# Designing an antibody Fv against a VOC family protein

The target is a VOC family protein from Pseudomonadota.

Target sequence: MRSQDGQAPRWMYYIGVEDIDAAMEKIKAGGGQVLNGPHQIPGGEYSLHARDPQGAAFGLVGPRIAQR

Starting Fv, numbered sequentially along each chain: VH: EVQLVQSGAEVKKPGASVKVSCKASGYTFTKSGIYWVRQAPGQGLEWIGEIFPRSGNTNFNEKFKSRATLTVDTSTSTAYLELSSLRSEDTAVYYCARPNGDMYWGQGTLVTVSS VL: DIQMTQSPSSLSASVGDRVTITCKASQNISYGLAWFQQKPGKAPKGLIYSADYLESGVPSRFSGSGSGTDFTLTISSLQPEDFATYYCQQQDIYSATFGQGTKVEIK

The two are predicted to dock like this:
């Protein structure tokens, strides 16, 4: 993994998923908050930013399966 | 059914403090953060800050950071906003909200600050 | 903090009109924007999250668009129940500031 913000005072973790929409629904059901996304990024996959129930920020990246 | 039920209206004098409660039901309290938002009469919505009940972590609008305290009591599923050094311009309806999935709002608590 | 500016501050419209409200962010917020509706004496109600995703139960006449700094809420055919004040809100990982609101009134 290549860090783009090696000097930032806060960390954002990204997790790869196989179905971005299914993962978003799991976040919502598990108590997370989706802040941004899912929207397409360069390369054709999708990303979203969220916070878990503790307030820790994280990102997901992966394809959209239901849309083809 | 998610519900957020807030404490009743308060009347305070300048310089006092107020503590508004927000009791949650219909979900696991520690799974979601709580926003606090206010609205002065005839004015727009103003984000005060947020708290995550599981960790106690908070984030604040800089405007309120020195005067606002956010806490929770997980045994009663209740969130609290305390605002100190009250001024007349703090007169507003104060809301709690849960932003997990569809957003749910409390009914609001009118706080009136007058001499 | 990120500043959110809505236009117009108010507008008058008739039932059936197409209504467009804009929101500008002081810096790039990607798609991190929500829209809310509020009627007098009521708590706000969510309409749209992530710029263009409808919340559950929101009528399809509401739509959102935009990214970066410029965002739009559109009501395709205004209904009597849509006369309200509308707010945008940016949702960053450390803050969630609102625009100043746009009041939609009956003409």
């Amino acid at each position: 993994m290549r860090s783009q913000d090696g000097q930032a005072p806060r960390w954002m973790y990204y997790i790869g998923v196989e179905d971005i929409d299914a993962a978003m629904e799991k976040i919502k059901a598990g108590g997370g908050q989706v802040l941004n996304g899912p929207h397409q990024i360069p390369g054709g996959e999708y990303s979203l930013h969220a916070r878990d129930p503790q307030g820790a920020a994280f990102g997901l990246v992966g394809p959209r399966i239901a849309q083809r | 059914e998610v519900q957020l039920v807030q404490s009743g209206a308060e009347v305070k004098k300048p310089g006092a403090s107020v503590k508004v409660s927000c009791k949650a039901s219909g979900y696991t309290f520690t799974k979601s953060g709580i926003y606090w938002v206010r609205q002065a009469p005839g004015q727009g919505l103003e984000w005060i800050g947020e708290i995550f009940p599981r960790s106690g972590n908070t984030n604040f609008n800089e405007k309120f950071k020195s005067r606002a305290t956010l806490t929770v009591d997980t045994s009663t599923s209740t969130a609290y906003l305390e605002l100190s050094s009250l001024r007349s311009e703090d007169t507003a309806v104060y809301y709690c909200a849960r932003p997990n999935g569809d957003m749910y709002w409390g009914q609001g608590t009118l706080v009136t600050v007058s001499s | 903090d990120i500043q959110m500016t809505q236009s117009p501050s108010s507008l008058s419209a008739s039932v059936g009109d197409r209504v467009t409200i804009t929101c500008k962010a002081s810096q790039n917020i990607s798609y991190g924007l929500a829209w809310f509706q509020q009627k007098p004496g009521k708590a706000p109600k969510g309409l749209i999250y992530s710029a263009d995703y409808l919340e559950s139960g929101v009528p399809s006449r509401f739509s959102g668009s935009g990214s970066g700094t410029d965002f739009t809420l559109t009501i395709s055919s205004l209904q009597p129940e849509d006369f309200a004040t509308y707010y945008c809100q940016q949702q960053d990982i450390y803050s969630a500031t609102f625009g100043q609101g746009t009041k939609v009134e009956i003409k």

All structures and binding effects here are computed rather than measured, and may be mistaken.

## The light-chain loops and CDR-H2

The edit L:D52N, in CDR-L2, is predicted to be tolerated, with little change in binding. (L: and H: mark the antibody's light and heavy chains; residues without a prefix are the target's.) The aspartate hydrogen-bonds to H39, whereas asparagine only grazes it. Elsewhere, L:D92 gains a salt bridge to R10 and H:N100 loses a hydrogen bond to the K28 backbone, so gains and losses may cancel. The starting design remains the parent sequence, the best so far and the basis for further edits.

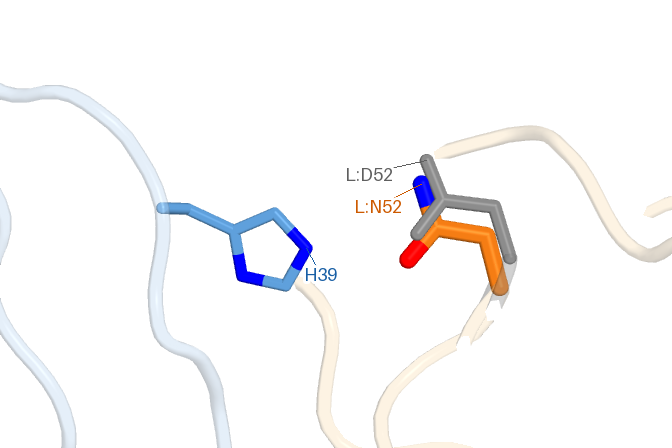
L:D52N beside H39, with the old side chain gray, the new one orange and target residues blue. Dashes in these pictures mark polar contacts in a single prediction; a bond that most other predictions lack is treated as absent in the text.

The variant H:N57R/L:Y31G is predicted to bind better and becomes the parent sequence. In CDR-H2, the backbone hydrogen bond from position 57 moves from Q54 to G55 as the longer arginine replaces asparagine. In CDR-L1, glycine gives up the tyrosine's packing against H39 but keeps the main-chain bond to N36, which needs no side chain. L:Y53 also gains packing on G37. Either edit could account for the improvement.

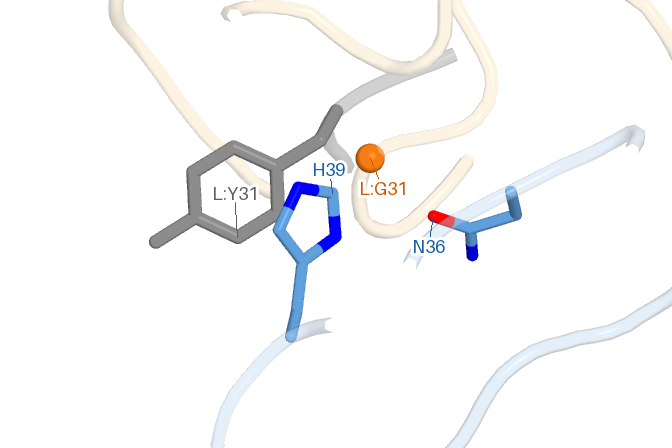
L:Y31G with target residues N36 and H39.

With L:S30K/L:Y49P, the Fv is far less likely to bind, by the model. In the parent sequence, L:S30 of CDR-L1 hydrogen-bonds to N36, and the framework residue L:Y49 to K28. The variant yields no reliable complex to inspect. Lysine may be too long for the serine's place, or proline may distort the backbone leading into CDR-L2. Both edits are dropped.

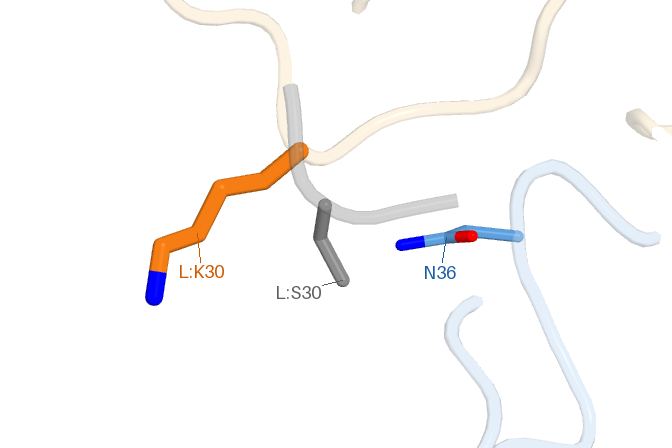
L:S30K with target residue N36.

L:S30G on its own is predicted to leave binding about the same, and is not kept. Glycine loses the hydrogen bond and retains only a faint contact with N36. That bond therefore seems dispensable, and its loss alone is unlikely to explain the preceding result.

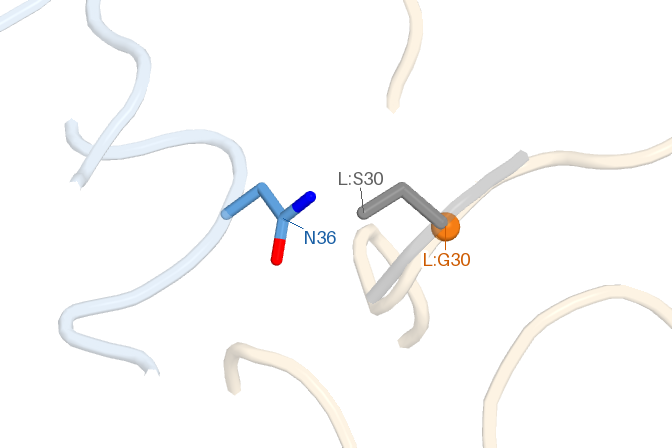
L:S30G with target residue N36.

## Tyrosines and their neighbours in both chains

The combination H:Y35F/H:R57G/L:D92E is expected to reduce affinity sharply and is discarded. It removes the CDR-H1 hydroxyl that bonds to Q33, deletes the arginine that reaches the G55 backbone, and lengthens the CDR-L3 acid that pairs with R10. The model cannot place this variant with confidence. Even conservative substitutions can upset hydrogen-bond geometry, but the responsible edit cannot be singled out.

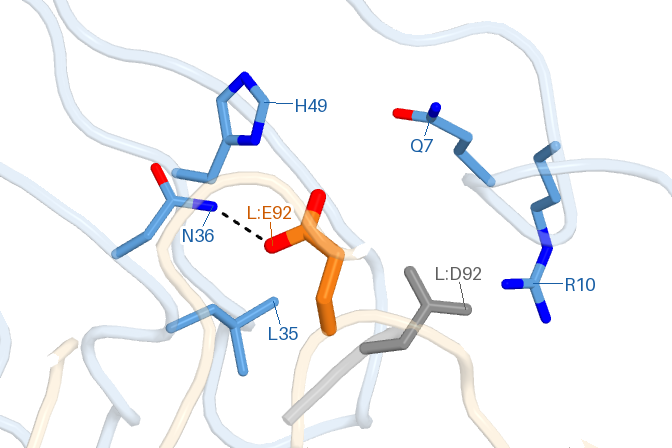
L:D92E among target residues Q7, R10, L35, N36 and H49.

L:G32Q/L:Y53V/L:Y94M is predicted to bind worse, so the parent sequence stays. Glutamine in CDR-L1 adds packing on L35 and N36, which glycine scarcely reaches, and L:Y49 gains contact with V34. Methionine in CDR-L3, like the tyrosine before it, makes only marginal contact. The clearest loss is in CDR-L2, where L:Y53 packs on G37 and P38 and hydrogen-bonds to R64 and the P38 backbone. Valine merely brushes G37, which plausibly outweighs the new packing, although the edits are not separated here.

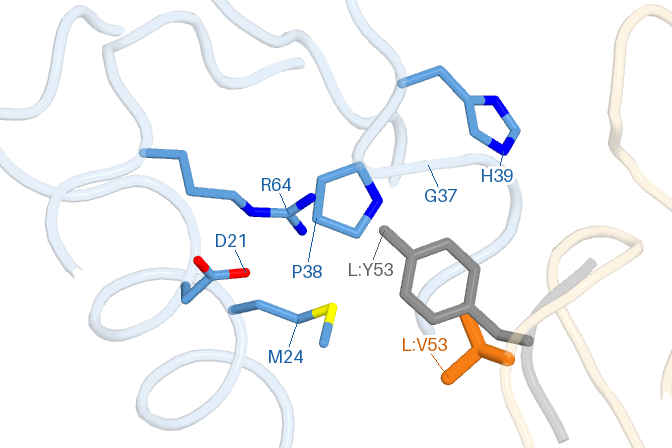
L:Y53V with target residues D21, M24, G37, P38, H39 and R64.

## CDR-H1, CDR-H2 and CDR-L3

H:S32R, in CDR-H1, is expected to enhance affinity and is carried forward. Serine hardly reaches G31, while arginine packs against it and hydrogen-bonds to the backbone of K28. K28 lies near the end of a helix, where exposed carbonyls suit a long, positively charged donor, a likely reason for the gain. Elsewhere, L:Y94 gains a bond to the P9 backbone and L:Y53 loses its packing on G37.

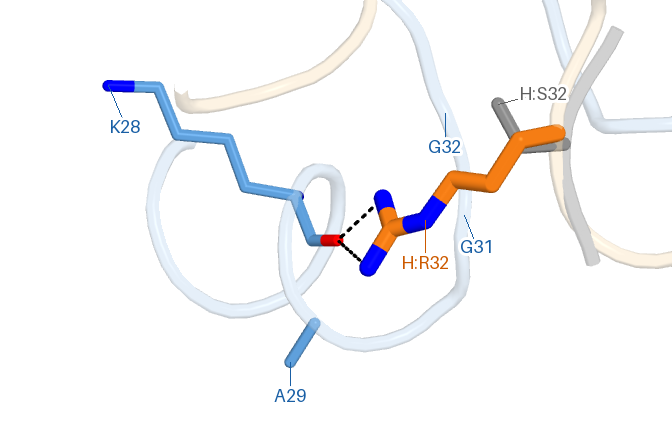
H:S32R with target residues K28, A29, G31 and G32.

Binding is predicted to be essentially unchanged by H:R54K in CDR-H2. Both side chains lie against the loop residues P53 and Q54, suggesting that this contact relies on their long aliphatic portions more than on the type of charged tip. The parent sequence keeps arginine.

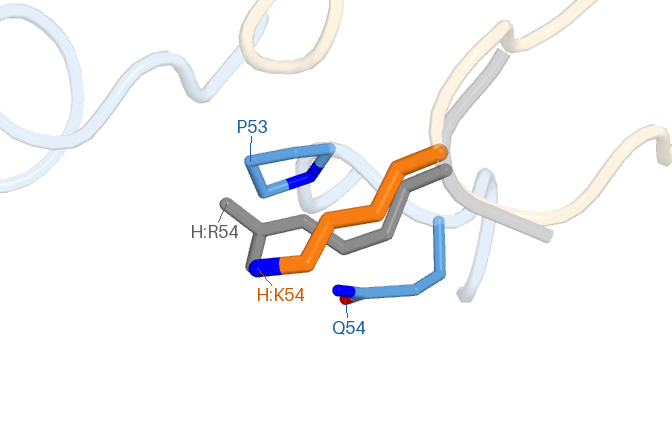
H:R54K with target residues P53 and Q54.

The CDR-L3 edit L:Q91R is predicted to be tolerated without benefit, and is not adopted here. Glutamine lightly touches V34 and L35, and arginine extends this to Q33 without forming a firm interaction. L:Y53 regains its packing on G37, while H:R54 loses packing on P53 and H:N100 on Q33.

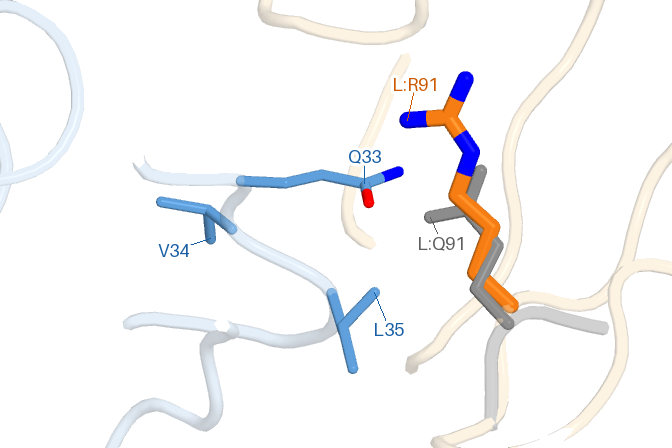
L:Q91R with target residues Q33, V34 and L35.

## Contacts around N36–H39 and R51–G55

The variant H:F52L/L:S50N is predicted to be severely damaging and is rejected. In the parent sequence, the CDR-H2 ring of H:F52 rests on R51, Q54 and G55. L:S50, in CDR-L2, fits against N36 and G37, bonds to the G37 backbone and uses its own backbone to bond to H39. No dependable arrangement emerges for the variant. Leucine lacks the flat aromatic face and asparagine needs more room than serine, so either could be at fault.

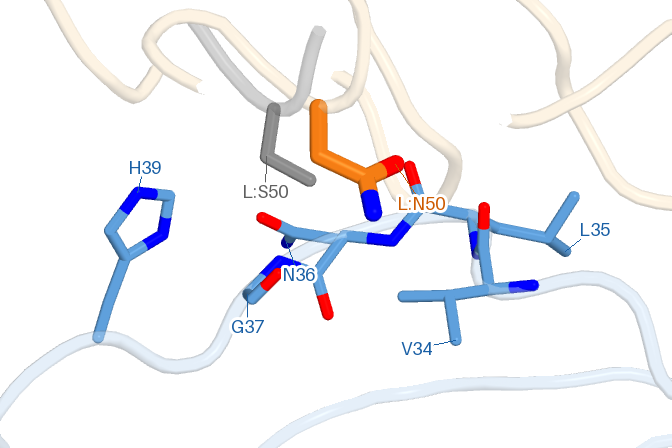
L:S50N laid onto the parent sequence's pose, with target residues V34, L35, N36, G37 and H39.

H:N100G/L:S50A is also much less likely to bind, by the model, and is set aside. Glycine removes the CDR-H3 amide that bonds to the G31 and G32 backbones and packs on Q33. Alanine removes the L:S50 hydroxyl near G37. With no trustworthy complex, the cause is uncertain, but the lost polar groups or a more flexible CDR-H3 could contribute.

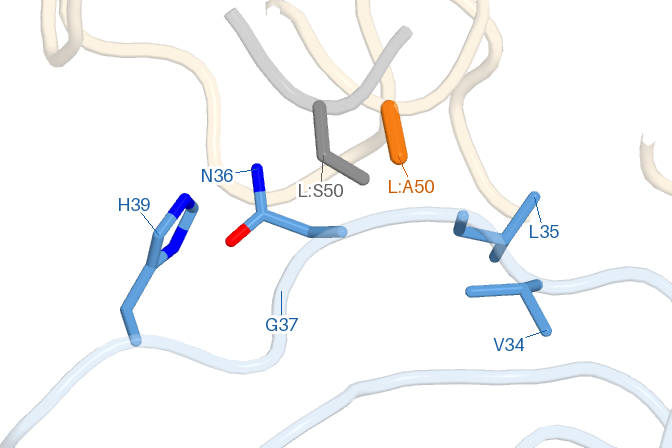
L:S50A with target residues V34, L35, N36, G37 and H39.

The single edit L:Y53I is expected to reduce affinity and is not retained. Isoleucine only skims M24, G37 and P38, losing the tyrosine's packing on P38 and its hydrogen bonds to P38 and R64. L:D52 also loses its bond to H39 and H:N100 its packing on Q33, while L:Y49 gains contact with V34. Together with the valine variant, this suggests that a branched hydrophobic residue cannot replace the tyrosine's ring and hydroxyl.

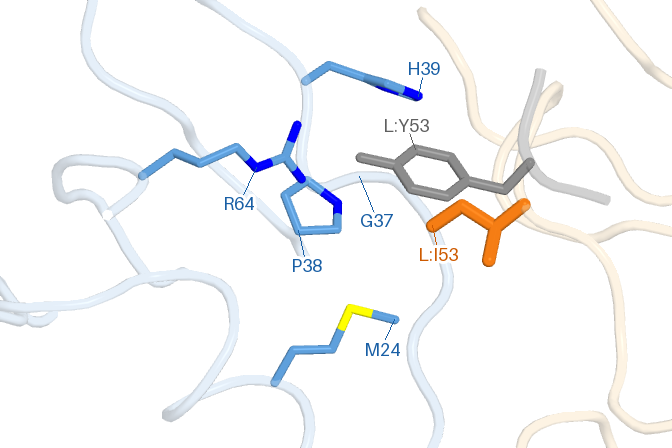
L:Y53I with target residues M24, G37, P38, H39 and R64.

For H:F52H/L:S30D, the model predicts far worse binding, and the parent sequence is unchanged. Histidine puts a smaller, polar ring where phenylalanine covers R51, Q54 and G55, and aspartate puts a charge where serine bonds to N36. The variant's position on the target is too uncertain to interpret. Both replacements of H:F52 fare poorly, but each comes with another edit, so the case for phenylalanine is indirect.

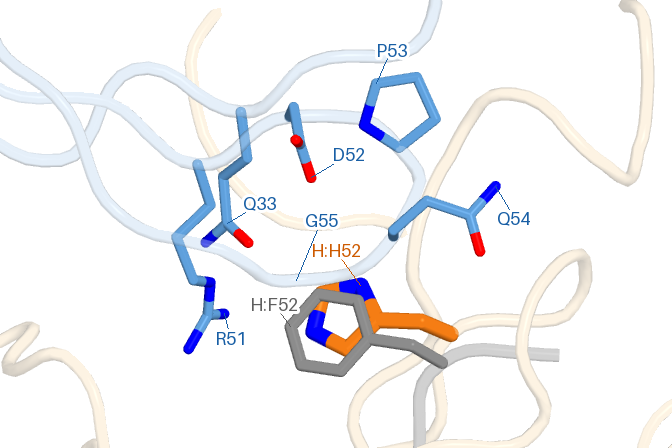
H:F52H with target residues Q33, R51, D52, P53, Q54 and G55.

H:R57L/L:Y49K/L:Y94L is predicted to be highly damaging and is likewise dropped. Leucine cannot reproduce the side-chain bond from H:R57 to the G55 backbone. L:Y94 now packs on A8 and R10 and bonds to the P9 backbone, contacts that a shorter, nonpolar residue may not maintain. L:Y49 only grazes K28 and G37 here, but lysine would bring like charges together near K28. These remain possibilities, since no credible complex is obtained.

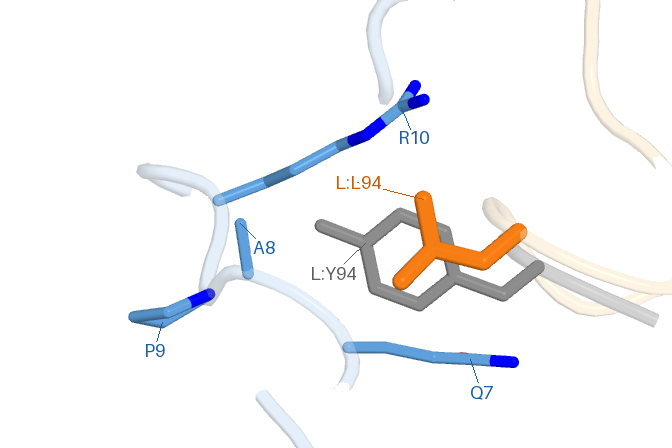
L:Y94L with target residues Q7, A8, P9 and R10.

## The heavy-chain loops and CDR-L3

The variant H:K31F/H:N100S/L:Q91R is more likely to bind, by the model, and becomes the parent sequence. Phenylalanine in CDR-H1, like lysine, only lightly touches G30, G31 and P53. Serine in CDR-H3 keeps the packing on Q33 but gives up the bonds to G31 and G32, so those appear nonessential here. L:R91 remains peripheral. Elsewhere, H:R32 gains a bond to the A29 backbone and L:Y53 packs on G37 again, while L:Y94 loses its bond to P9. The edited residues' contacts do not explain the gain, and L:Q91R alone was neutral.

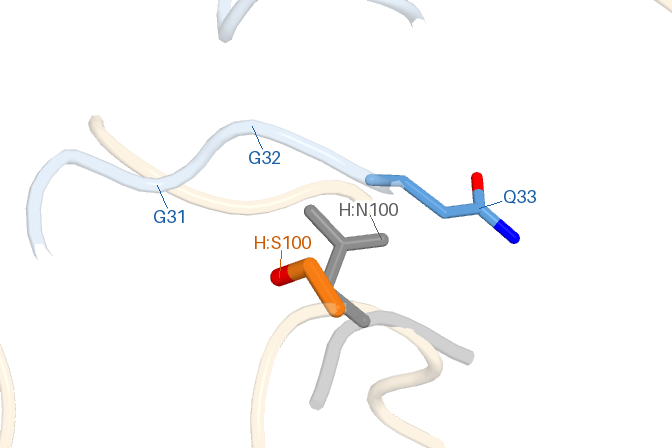
H:N100S with target residues G31, G32 and Q33.

L:D92N is predicted to be advantageous and is carried forward. In this parent sequence the aspartate has no salt bridge to R10 and only weak contact with L35 and R51. Asparagine instead packs on G6 and Q7, and a neutral amide may settle against this loop more easily than an unpaired charge. L:G31 regains its main-chain bond to N36, while L:I93 loses packing on L35 and A57.

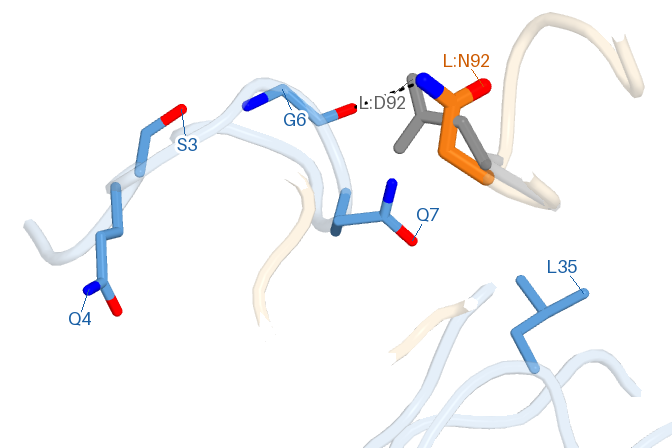
L:D92N with target residues S3, Q4, G6, Q7 and L35.

At the neighbouring position, L:I93L is expected to have little effect on affinity and is not kept. Leucine trades isoleucine's packing on Q7, A8 and P9 for contact with A57. Both pack on R51 and bond to it through their backbone, which may explain why they are interchangeable.

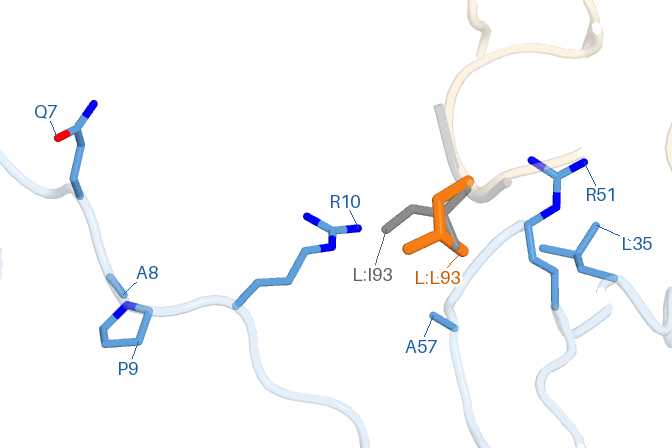
L:I93L with target residues Q7, A8, P9, R10, L35, R51 and A57.

Combining H:R54K/L:I93L is again predicted to be tolerated, with no clear gain. Lysine preserves the packing on P53 and Q54, and leucine keeps the R51 contacts while shifting toward A57. Neither edit is adopted.

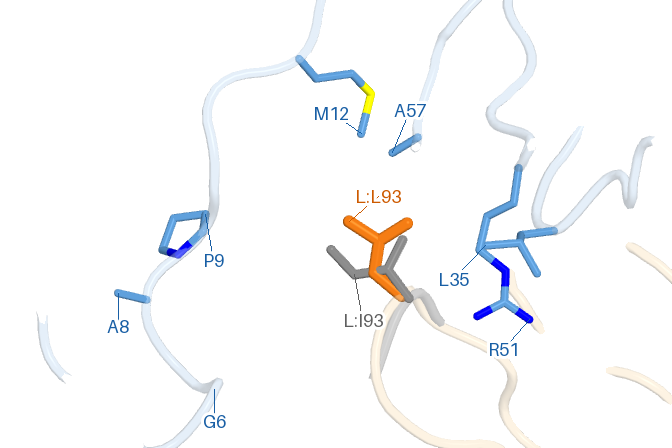
L:I93L with target residues G6, A8, P9, M12, L35, R51 and A57.

## The assembled interface

The best design carries H:K31F/H:S32R/H:N57R/H:N100S and L:Y31G/L:Q91R/L:D92N. It is predicted to bind far better than the starting Fv, with a confidently modelled interface.

Final design: VH: EVQLVQSGAEVKKPGASVKVSCKASGYTFTFRGIYWVRQAPGQGLEWIGEIFPRSGRTNFNEKFKSRATLTVDTSTSTAYLELSSLRSEDTAVYYCARPSGDMYWGQGTLVTVSS VL: DIQMTQSPSSLSASVGDRVTITCKASQNISGGLAWFQQKPGKAPKGLIYSADYLESGVPSRFSGSGSGTDFTLTISSLQPEDFATYYCQQRNIYSATFGQGTKVEIK

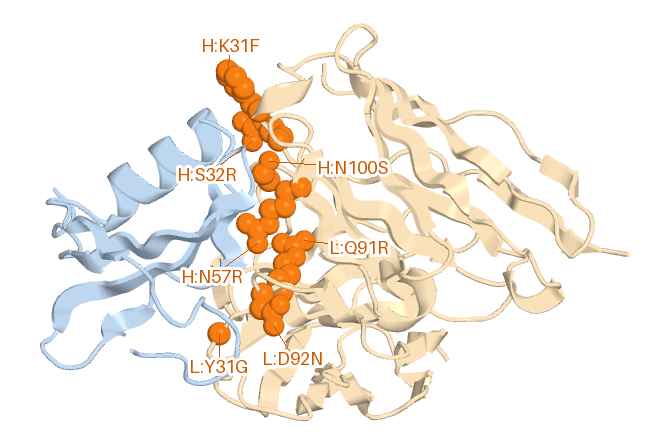
The final complex, with the target pale blue, the binder pale orange and side chains that differ from the start as orange spheres.

## What the target wants from a binder

The predictions favor a binder that pairs with the target's exposed backbone and covers its loops with aromatic rings. Single edits give the clearest support to arginine at H:32, reaching the helix end at K28; tyrosine at L:53, spanning P38 and R64; and neutral asparagine at L:92, against G6 and Q7.

Around R51–G55, the modelled interface rests on the H:E50 salt bridge, the H:F52 ring and backbone bonds from H:S55 and H:R57. Along Q33–H39, it uses the hydroxyls of H:Y35 and L:S50, with L:Y49 nearby at K28. H:E50 and H:S55 are never varied, and the others change only in combinations, so their individual importance is less certain.

There is predicted latitude for arginine or lysine at H:54, isoleucine or leucine at L:93, serine or glycine at L:30, and aspartate or asparagine at L:52. The predictions argue against branched aliphatic residues at L:53 and, more tentatively, against replacing H:F52, L:S50 or L:Y49, stripping the polar side chain from H:57, or placing a charge at L:30.